# Nanobody replacements against a DUF7455 protein

Target, a DUF7455 domain-containing protein from Actinomycetes: MTDQVVLEQAPLNSVDRCDRCGAQAYVRATLLSGLHLFFCSHHAKAYAEGLRAQSIHIHDETHRLASE

Starting nanobody: QVQLVESGGGLVQAGDSLRLSCAASGRTFSRYAMGWFRQALGKEREFVAVIFSSGGSTYYTDSVKGRFTISRDNAKNTVYLQMNSLKPEDTAVYYCARHKIYYSSPDDLVLDVDYWGQGTQVTVSS

In silico complex, binder last:
């Protein structure tokens, strides 16, 4: 069935929730361990250093909040 | 308020299977990672399994890998723990948990718990 490449490209929608706070996720990180984490724009920014250090891929749709 | 209610515990023989259920009340079940912990008499509560809200990632403590499967049904606001090949060592009160997940530092990813269920007893006789 679907491999990691397909998930890494999959768009985010309203059912994807921030693992910190439950708000809509705009970032999905795939960690070296294979774990997928989802964050809203606020928490993705707050945790950016940890995500950058531990992720093999970051899928970022925060442009959808563009008027900022 | 979130309420987590476990069911499906009981007395079984070694080698048997059980399926635990955790029904969540409240409006936000589908937004959070959910997990199972257990506490044997005289021991500390220990992590068993977690399933994440998006993407379906799961993790298990080593002693249950290959025997236990965590799953979720967001339409029913329910998380399950399928426990196969049960051993006397699996005897414990099993707790459902809702996680929040964060970096406390760049090197330290934390799977914290913000709501616990009441627990359901699982007893495995030899």
């Amino acid at each position: 069935m679907t491999d990691q490449v397909v998930l890494e490209q999959a768009p985010l929608n309203s059912v994807d929730r921030c693992d910190r706070c439950g708000a809509q996720a705009y970032v999905r990180a795939t960690l070296l361990s294979g774990l997928h984490l989802f964050f809203c724009s606020h928490h993705a920014k707050a945790y950016a250093e940890g995500l950058r250090a531990q992720s093999i891929h970051i899928h970022d749709e925060t442009h959808r909040l563009a008027s900022e | 308020q979130v309420q987590l209610v476990e069911s499906g515990g009981g007395l079984v023989q070694a080698g048997d299977s059980l399926r635990l259920s955790c029904a969540a009340s409240g409006r936000t079940f589908s937004r959070y990672a959910m997990g199972w912990f257990r506490q044997a008499l005289g021991k500390e509560r220990e992590f068993v399994a977690v399933i994440f809200s998006s993407g379906g990632s799961t993790y298990y403590t080593d002693s249950v890998k290959g025997r236990f499967t965590i799953s979720r049904d967001n339409a029913k606001n329910t998380v399950y723990l399928q426990m196969n090949s049960l051993k006397p060592e699996d005897t414990a009160v099993y707790y459902c948990a809702r996680h929040k997940i964060y970096y406390s530092s760049p090197d330290d990813l934390v799977l914290d718990v913000d709501y616990w269920g009441q627990g359901t007893q699982v007893t495995v006789s030899s």

The target's site comprises a loop from Asp16 to Gly22, a strand surface around Leu35, Leu37 and Phe38, and a helical stretch from Tyr47 to Gln54. Numbering is sequential along each chain, and residues belong to the nanobody unless assigned to the target.

All structures and binding effects are computed, and none has been tested experimentally. Each trial alters the reference, the best design so far.

## 1. F52L

For F52L, predicted binding moves downward. Phe52 in CDR2 packs against target Leu35 and Leu37, whereas the leucine variant finds no reliable pose. Hydrophobicity alone is apparently insufficient here.

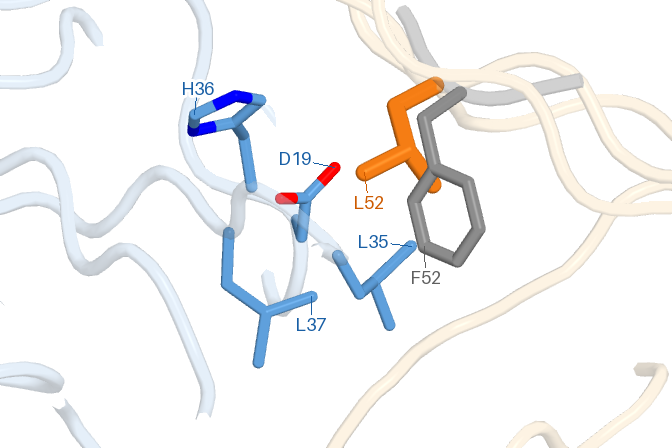
F52L near target Leu35 and Leu37, with the old side chain gray, the new one orange and target residues blue. In every panel, a dashed line is a polar contact in that particular model; only those that persist from model to model count as bonds in the text.

## 2. R31L/S53G

Grafting R31L/S53G onto the reference greatly loosens its predicted grip. Arg31 in CDR1 lies against target Arg17 and Gly22, while Ser53 in CDR2 only grazes that loop. Leucine removes a like-charge pairing, yet the variant has no dependable placement, and either replacement could be responsible.

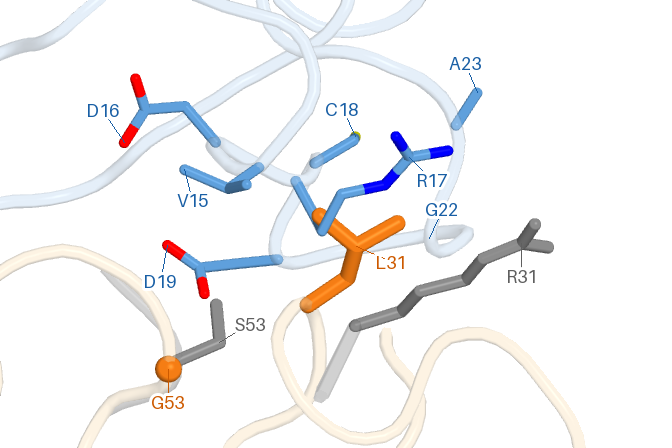
R31L/S53G laid onto the earlier pose, near target Arg17, Asp19 and Gly22.

## 3. S54Y/D107Q

With S54Y/D107Q applied, binding is expected to be much reduced. Ser54 hydrogen-bonds to target Asp16 and the Arg17 backbone, while Asp107 in CDR3 hardly reaches the target. No convincing complex emerges, perhaps because tyrosine crowds a small polar position.

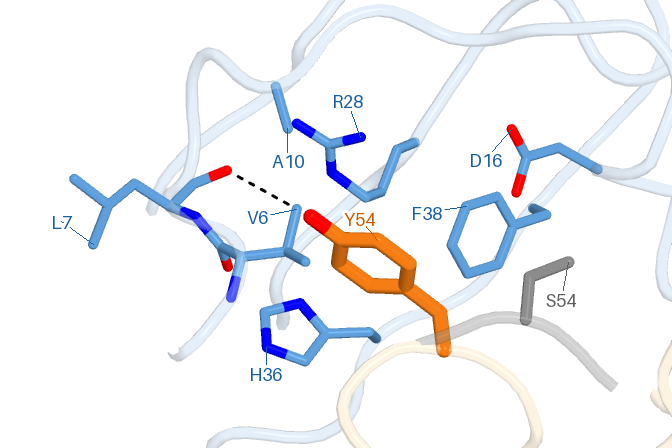
S54Y near target Asp16 and Phe38.

## 4. L109I

For L109I, predicted binding falls steeply. Leu109 in CDR3 rests on target Leu37, and its isomer leaves the pose unresolved. Branching next to the backbone may disturb this packing or the loop's shape.

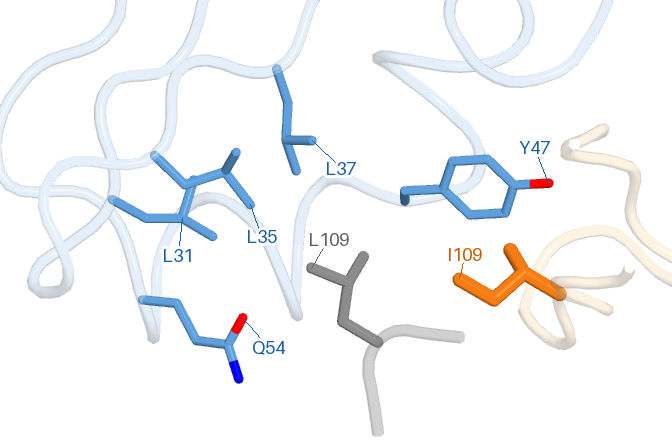
L109I laid onto the earlier pose, near target Leu37.

## 5. S30I/Y59P

Adding S30I/Y59P greatly weakens the modelled grip, leaving no trustworthy pose. Ser30 only brushes target Arg17 and Tyr59 has no steady contact, so lost contacts explain little. Proline might distort the CDR2 backbone.

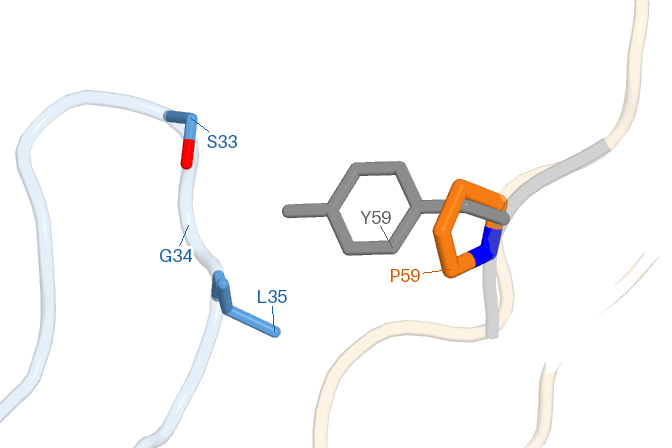
Y59P laid onto the earlier pose, near target Gly34 and Leu35.

## 6. R31H/Y103F

With R31H/Y103F applied, predicted binding is enhanced, and this becomes the reference. His31 still packs on target Arg17 and Gly22, sheds the like-charge pairing and hydrogen-bonds to the Gly22 backbone.

In CDR3, Phe103 gives up tyrosine's hydrogen bond to target Gln54, keeps its helix packing, and adds target Leu37 and Phe39. A nonpolar ring plausibly suits these hydrophobic neighbours, though the two contributions cannot be separated.

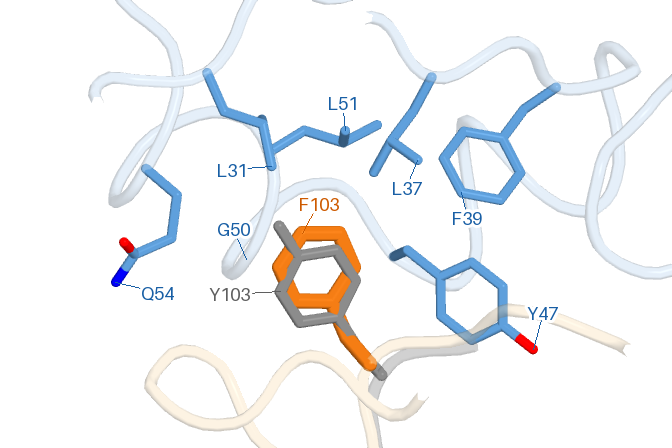
Y103F among target Leu37, Phe39, Tyr47, Leu51 and Gln54.

## 7. Y59L

For Y59L, predicted binding moves upward, and the replacement is kept. In the current reference, Tyr59 packs on target Leu35 and hydrogen-bonds to the Gly34 backbone. Leu59 makes no persistent contact in this model, so the contacts do not explain the gain.

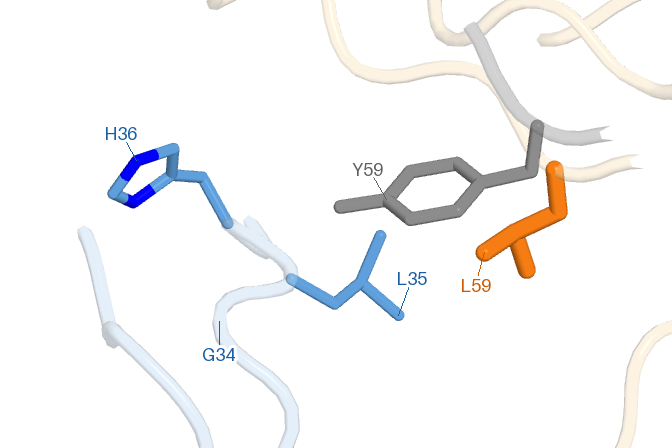
Y59L near target Gly34 and Leu35.

## 8. Y32W/F52I

Grafting on Y32W/F52I improves the predicted grip, and both are carried forward. Trp32 in CDR1 loses tyrosine's hydrogen bond to the target Cys21 backbone, but its broader ring covers Arg20 as well as Cys21 and Gly22. Ile52 retains target Leu35 and Leu37 and adds Phe38.

Nearby, Ser57 gains packing on target Leu35 and His36, and Ile101 on Leu37. His31 loses target Gly22, and Phe103 loses Leu37. The contrast with F52L suggests that shape matters at 52, although Trp32 may account for the gain.

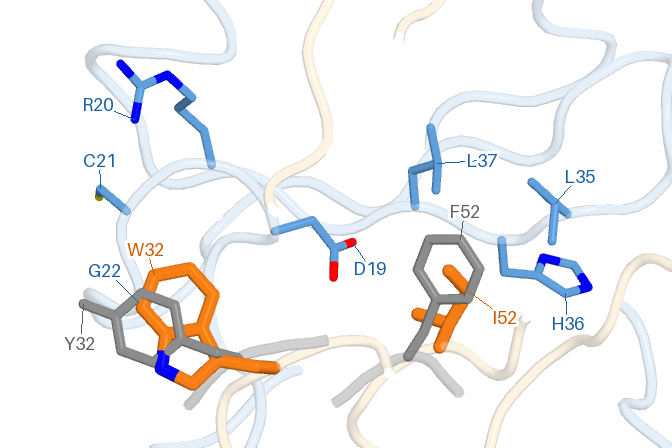
Y32W/F52I near target Arg20, Cys21, Gly22, Leu35 and Leu37.

## 9. S53A/P106I

With S53A/P106I applied, binding is expected to be reduced. Ala53 now packs on target Arg17, and Ile106 in CDR3 adds target Ala53 to proline's helix contacts. However, Ile52 loses target Leu35 and Leu37, and Ser57 loses Leu35. The lost strand packing may outweigh the additions.

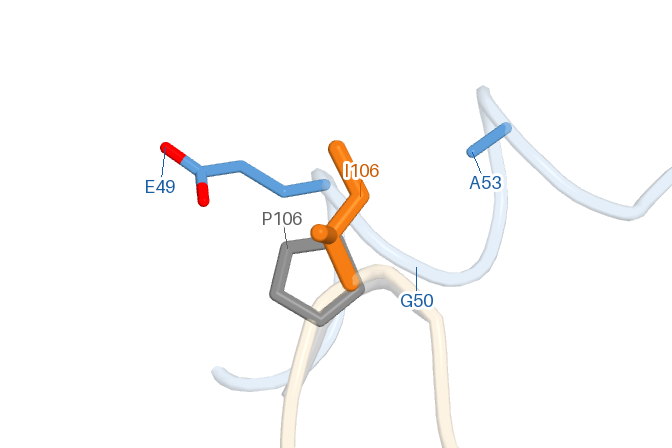
P106I beside target Glu49, Gly50 and Ala53.

## 10. S57T/D108S

For S57T/D108S, predicted binding drops sharply, with no settled pose. Ser57 packs on target Leu35 and His36 and hydrogen-bonds to the His36 backbone, while Asp108 in CDR3 only skims target Gln54. Threonine's extra methyl may not fit, or Asp108 may support its loop.

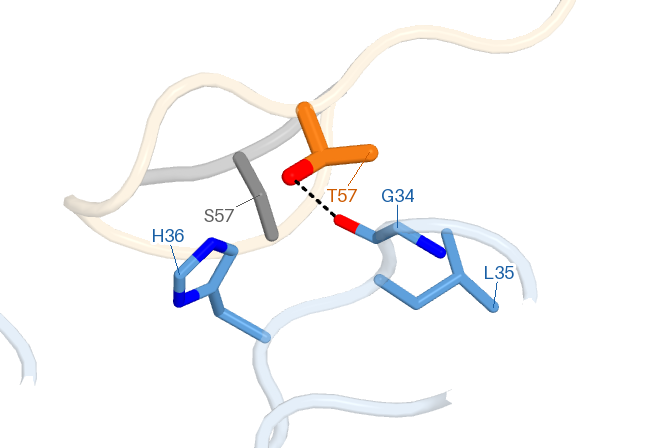
S57T near target Leu35 and His36.

## 11. Y102I/D108G

Introducing Y102I/D108G greatly loosens the computed grip, and the placement becomes uncertain. Tyr102 in CDR3 spans target Arg20 and Tyr47, which a shorter, branched side chain may be unable to do. Glycine at the peripheral position 108 could also make the loop too flexible.

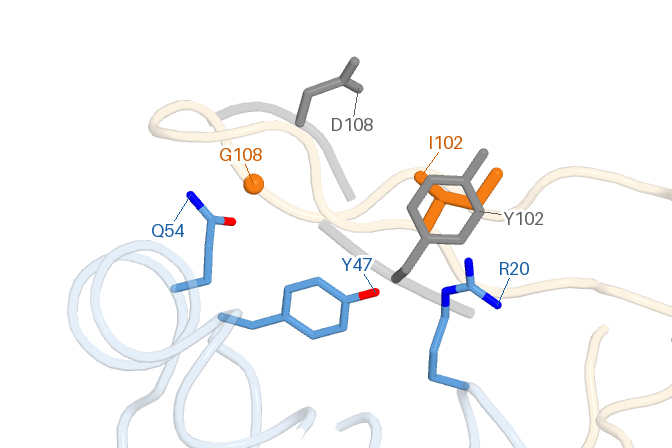
Y102I/D108G near target Arg20, Tyr47 and Gln54.

## 12. A33N/D108L

With A33N/D108L applied, predicted binding is much reduced. Asn33 in CDR1 turns a marginal contact with target Asp19 into a hydrogen bond, and Leu108 remains peripheral. Meanwhile, Trp32 loses target Arg20, Cys21 and Gly22. The new bond seems poor compensation for that packing.

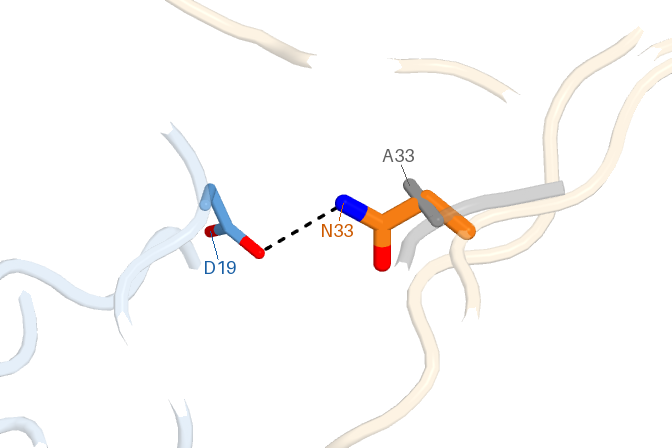
A33N beside target Asp19.

## 13. I52L/S57I

For I52L/S57I, predicted binding heads strongly downward, without a credible pose. Both positions face the target strand around Leu35. Leucine at 52 has already fared poorly alone, and isoleucine at 57 adds bulk while removing a hydroxyl capable of hydrogen bonding.

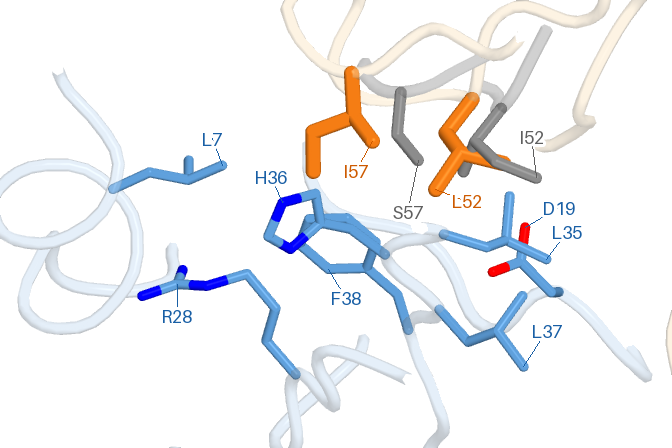
I52L/S57I near target Leu35, His36, Leu37 and Phe38.

## 14. I101Y/F103R

Grafting on I101Y/F103R severely weakens the predicted grip, leaving the complex poorly defined. Ile101 in CDR3 packs on target Asp19 and Leu37 and forms a backbone-to-backbone hydrogen bond with Asp19. Tyrosine may crowd this arrangement, while arginine brings charge into the largely nonpolar surroundings of Phe103.

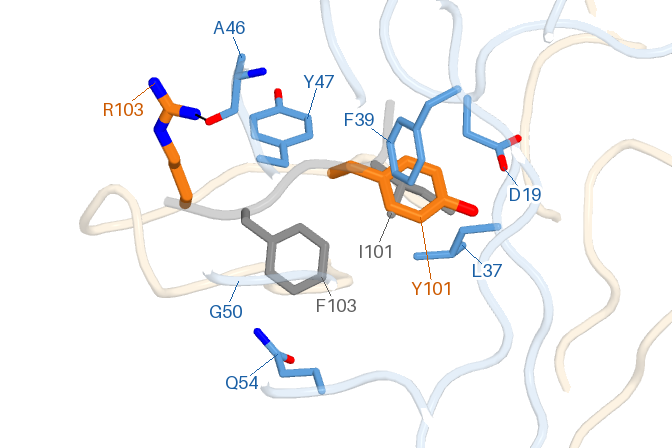
I101Y/F103R near target Asp19, Leu37, Phe39 and Tyr47.

## 15. T58V/L59M

With T58V/L59M applied, predicted binding is roughly maintained, and the reference stands. Position 58 stays on the fringe of target Leu35. Leu59 packs on that residue in the current reference, as does Met59, so this CDR2 edge seems to tolerate conservative changes.

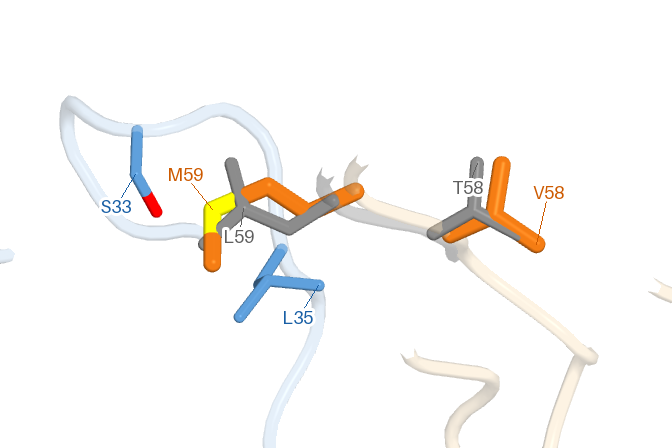
T58V/L59M near target Ser33 and Leu35.

## 16. S53R/L109T

For S53R/L109T, predicted binding declines steeply. Arg53, like serine, only grazes the target loop, and the smaller, polar Thr109 loses target Leu37. His31 also loses target Arg17, and Trp32 loses Cys21 and Gly22, suggesting that the interface loosens in several places.

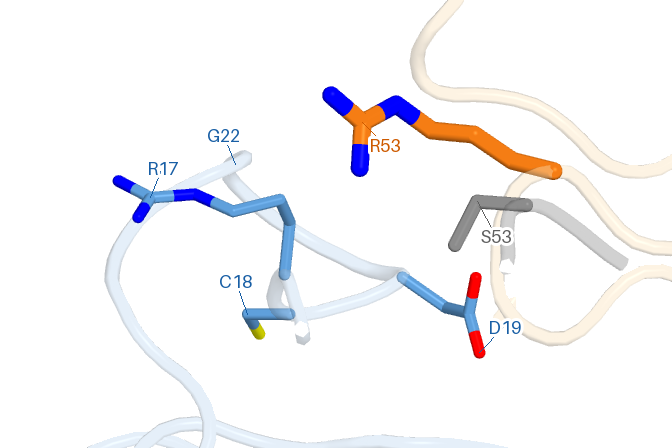
S53R near target Arg17, Cys18, Asp19 and Gly22.

## 17. Y102N

Introducing Y102N greatly loosens the modelled grip. Asn102 hydrogen-bonds to target Tyr47 but loses tyrosine's packing on both Arg20 and Tyr47. This single replacement suggests that the broad aromatic surface is worth more than the new bond.

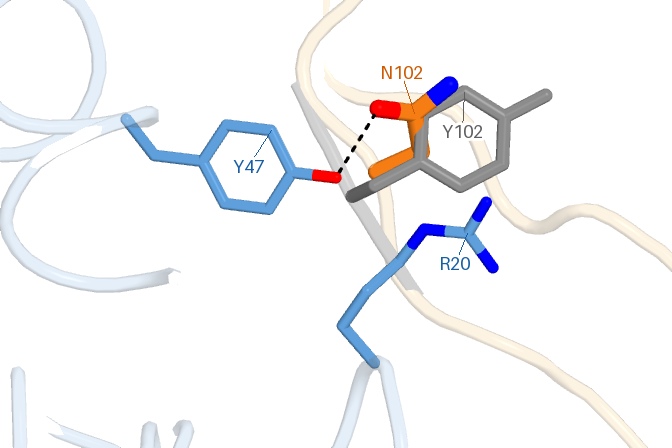
Y102N near target Arg20 and Tyr47.

## 18. S54K/G55N

With S54K/G55N applied, binding is expected to be reduced. Ser54 now only brushes target Asp16 and Phe38, and Gly55 makes no lasting contact. Neither new residue engages the target steadily, so lysine gains no stable salt bridge with Asp16. The contacts leave the decline largely unexplained.

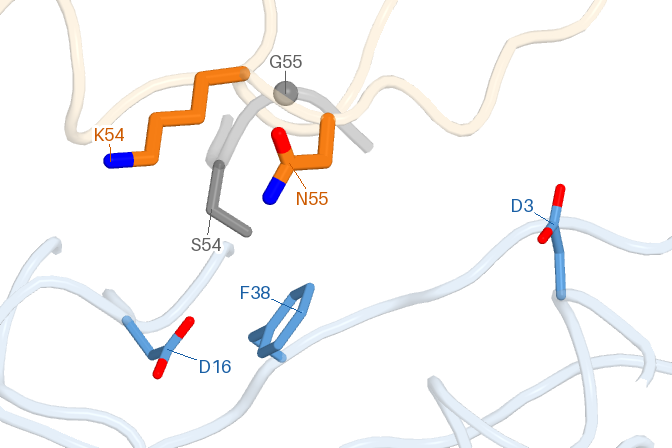
S54K/G55N near target Asp3, Asp16 and Phe38.

## What the target favors

The best design comes from trial 8 and carries R31H/Y32W/F52I/Y59L/Y103F. Its interface is modelled with confidence, and its predicted binding is far better than at the start.

Final nanobody: QVQLVESGGGLVQAGDSLRLSCAASGRTFSHWAMGWFRQALGKEREFVAVIISSGGSTLYTDSVKGRFTISRDNAKNTVYLQMNSLKPEDTAVYYCARHKIYFSSPDDLVLDVDYWGQGTQVTVSS

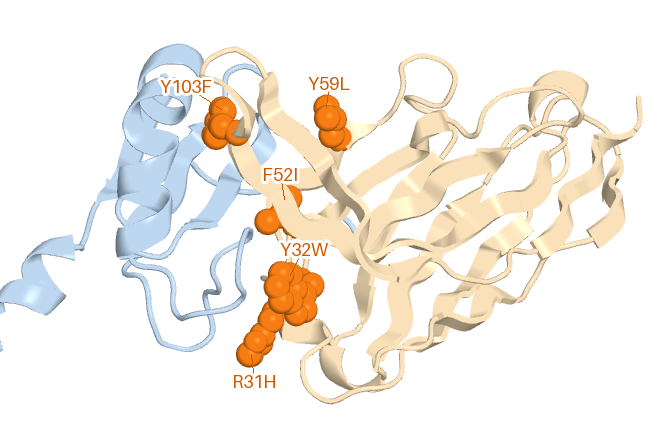
The final complex, with the target pale blue, the nanobody pale orange and side chains that differ from the start as orange spheres.

The predictions favor rings along the target's loop and helix: His31 against Arg17, Trp32 over Arg20 to Gly22, Tyr102 between Arg20 and Tyr47, and Phe103 against Phe39 and the helix. Pro106 adds helix contacts at target Glu49 and Gln54.

On the target's strand surface, they favor well-fitted aliphatic side chains: Ile52, Ile101 and Leu109 around Leu37, and leucine or methionine at 59 beside Leu35. A small Ser57 hydrogen-bonds to the target's His36 backbone, as the Ile101 backbone does to Asp19.

The predictions argue against leucine at 52, isoleucine at 109, and trading aromatic packing for a hydrogen bond at 102. Evidence from paired replacements is less certain, but it also discourages charge at 103, extra bulk at 33, 54, 57 or 101, and changing Ser53 or Asp108, even though these two hardly meet the target.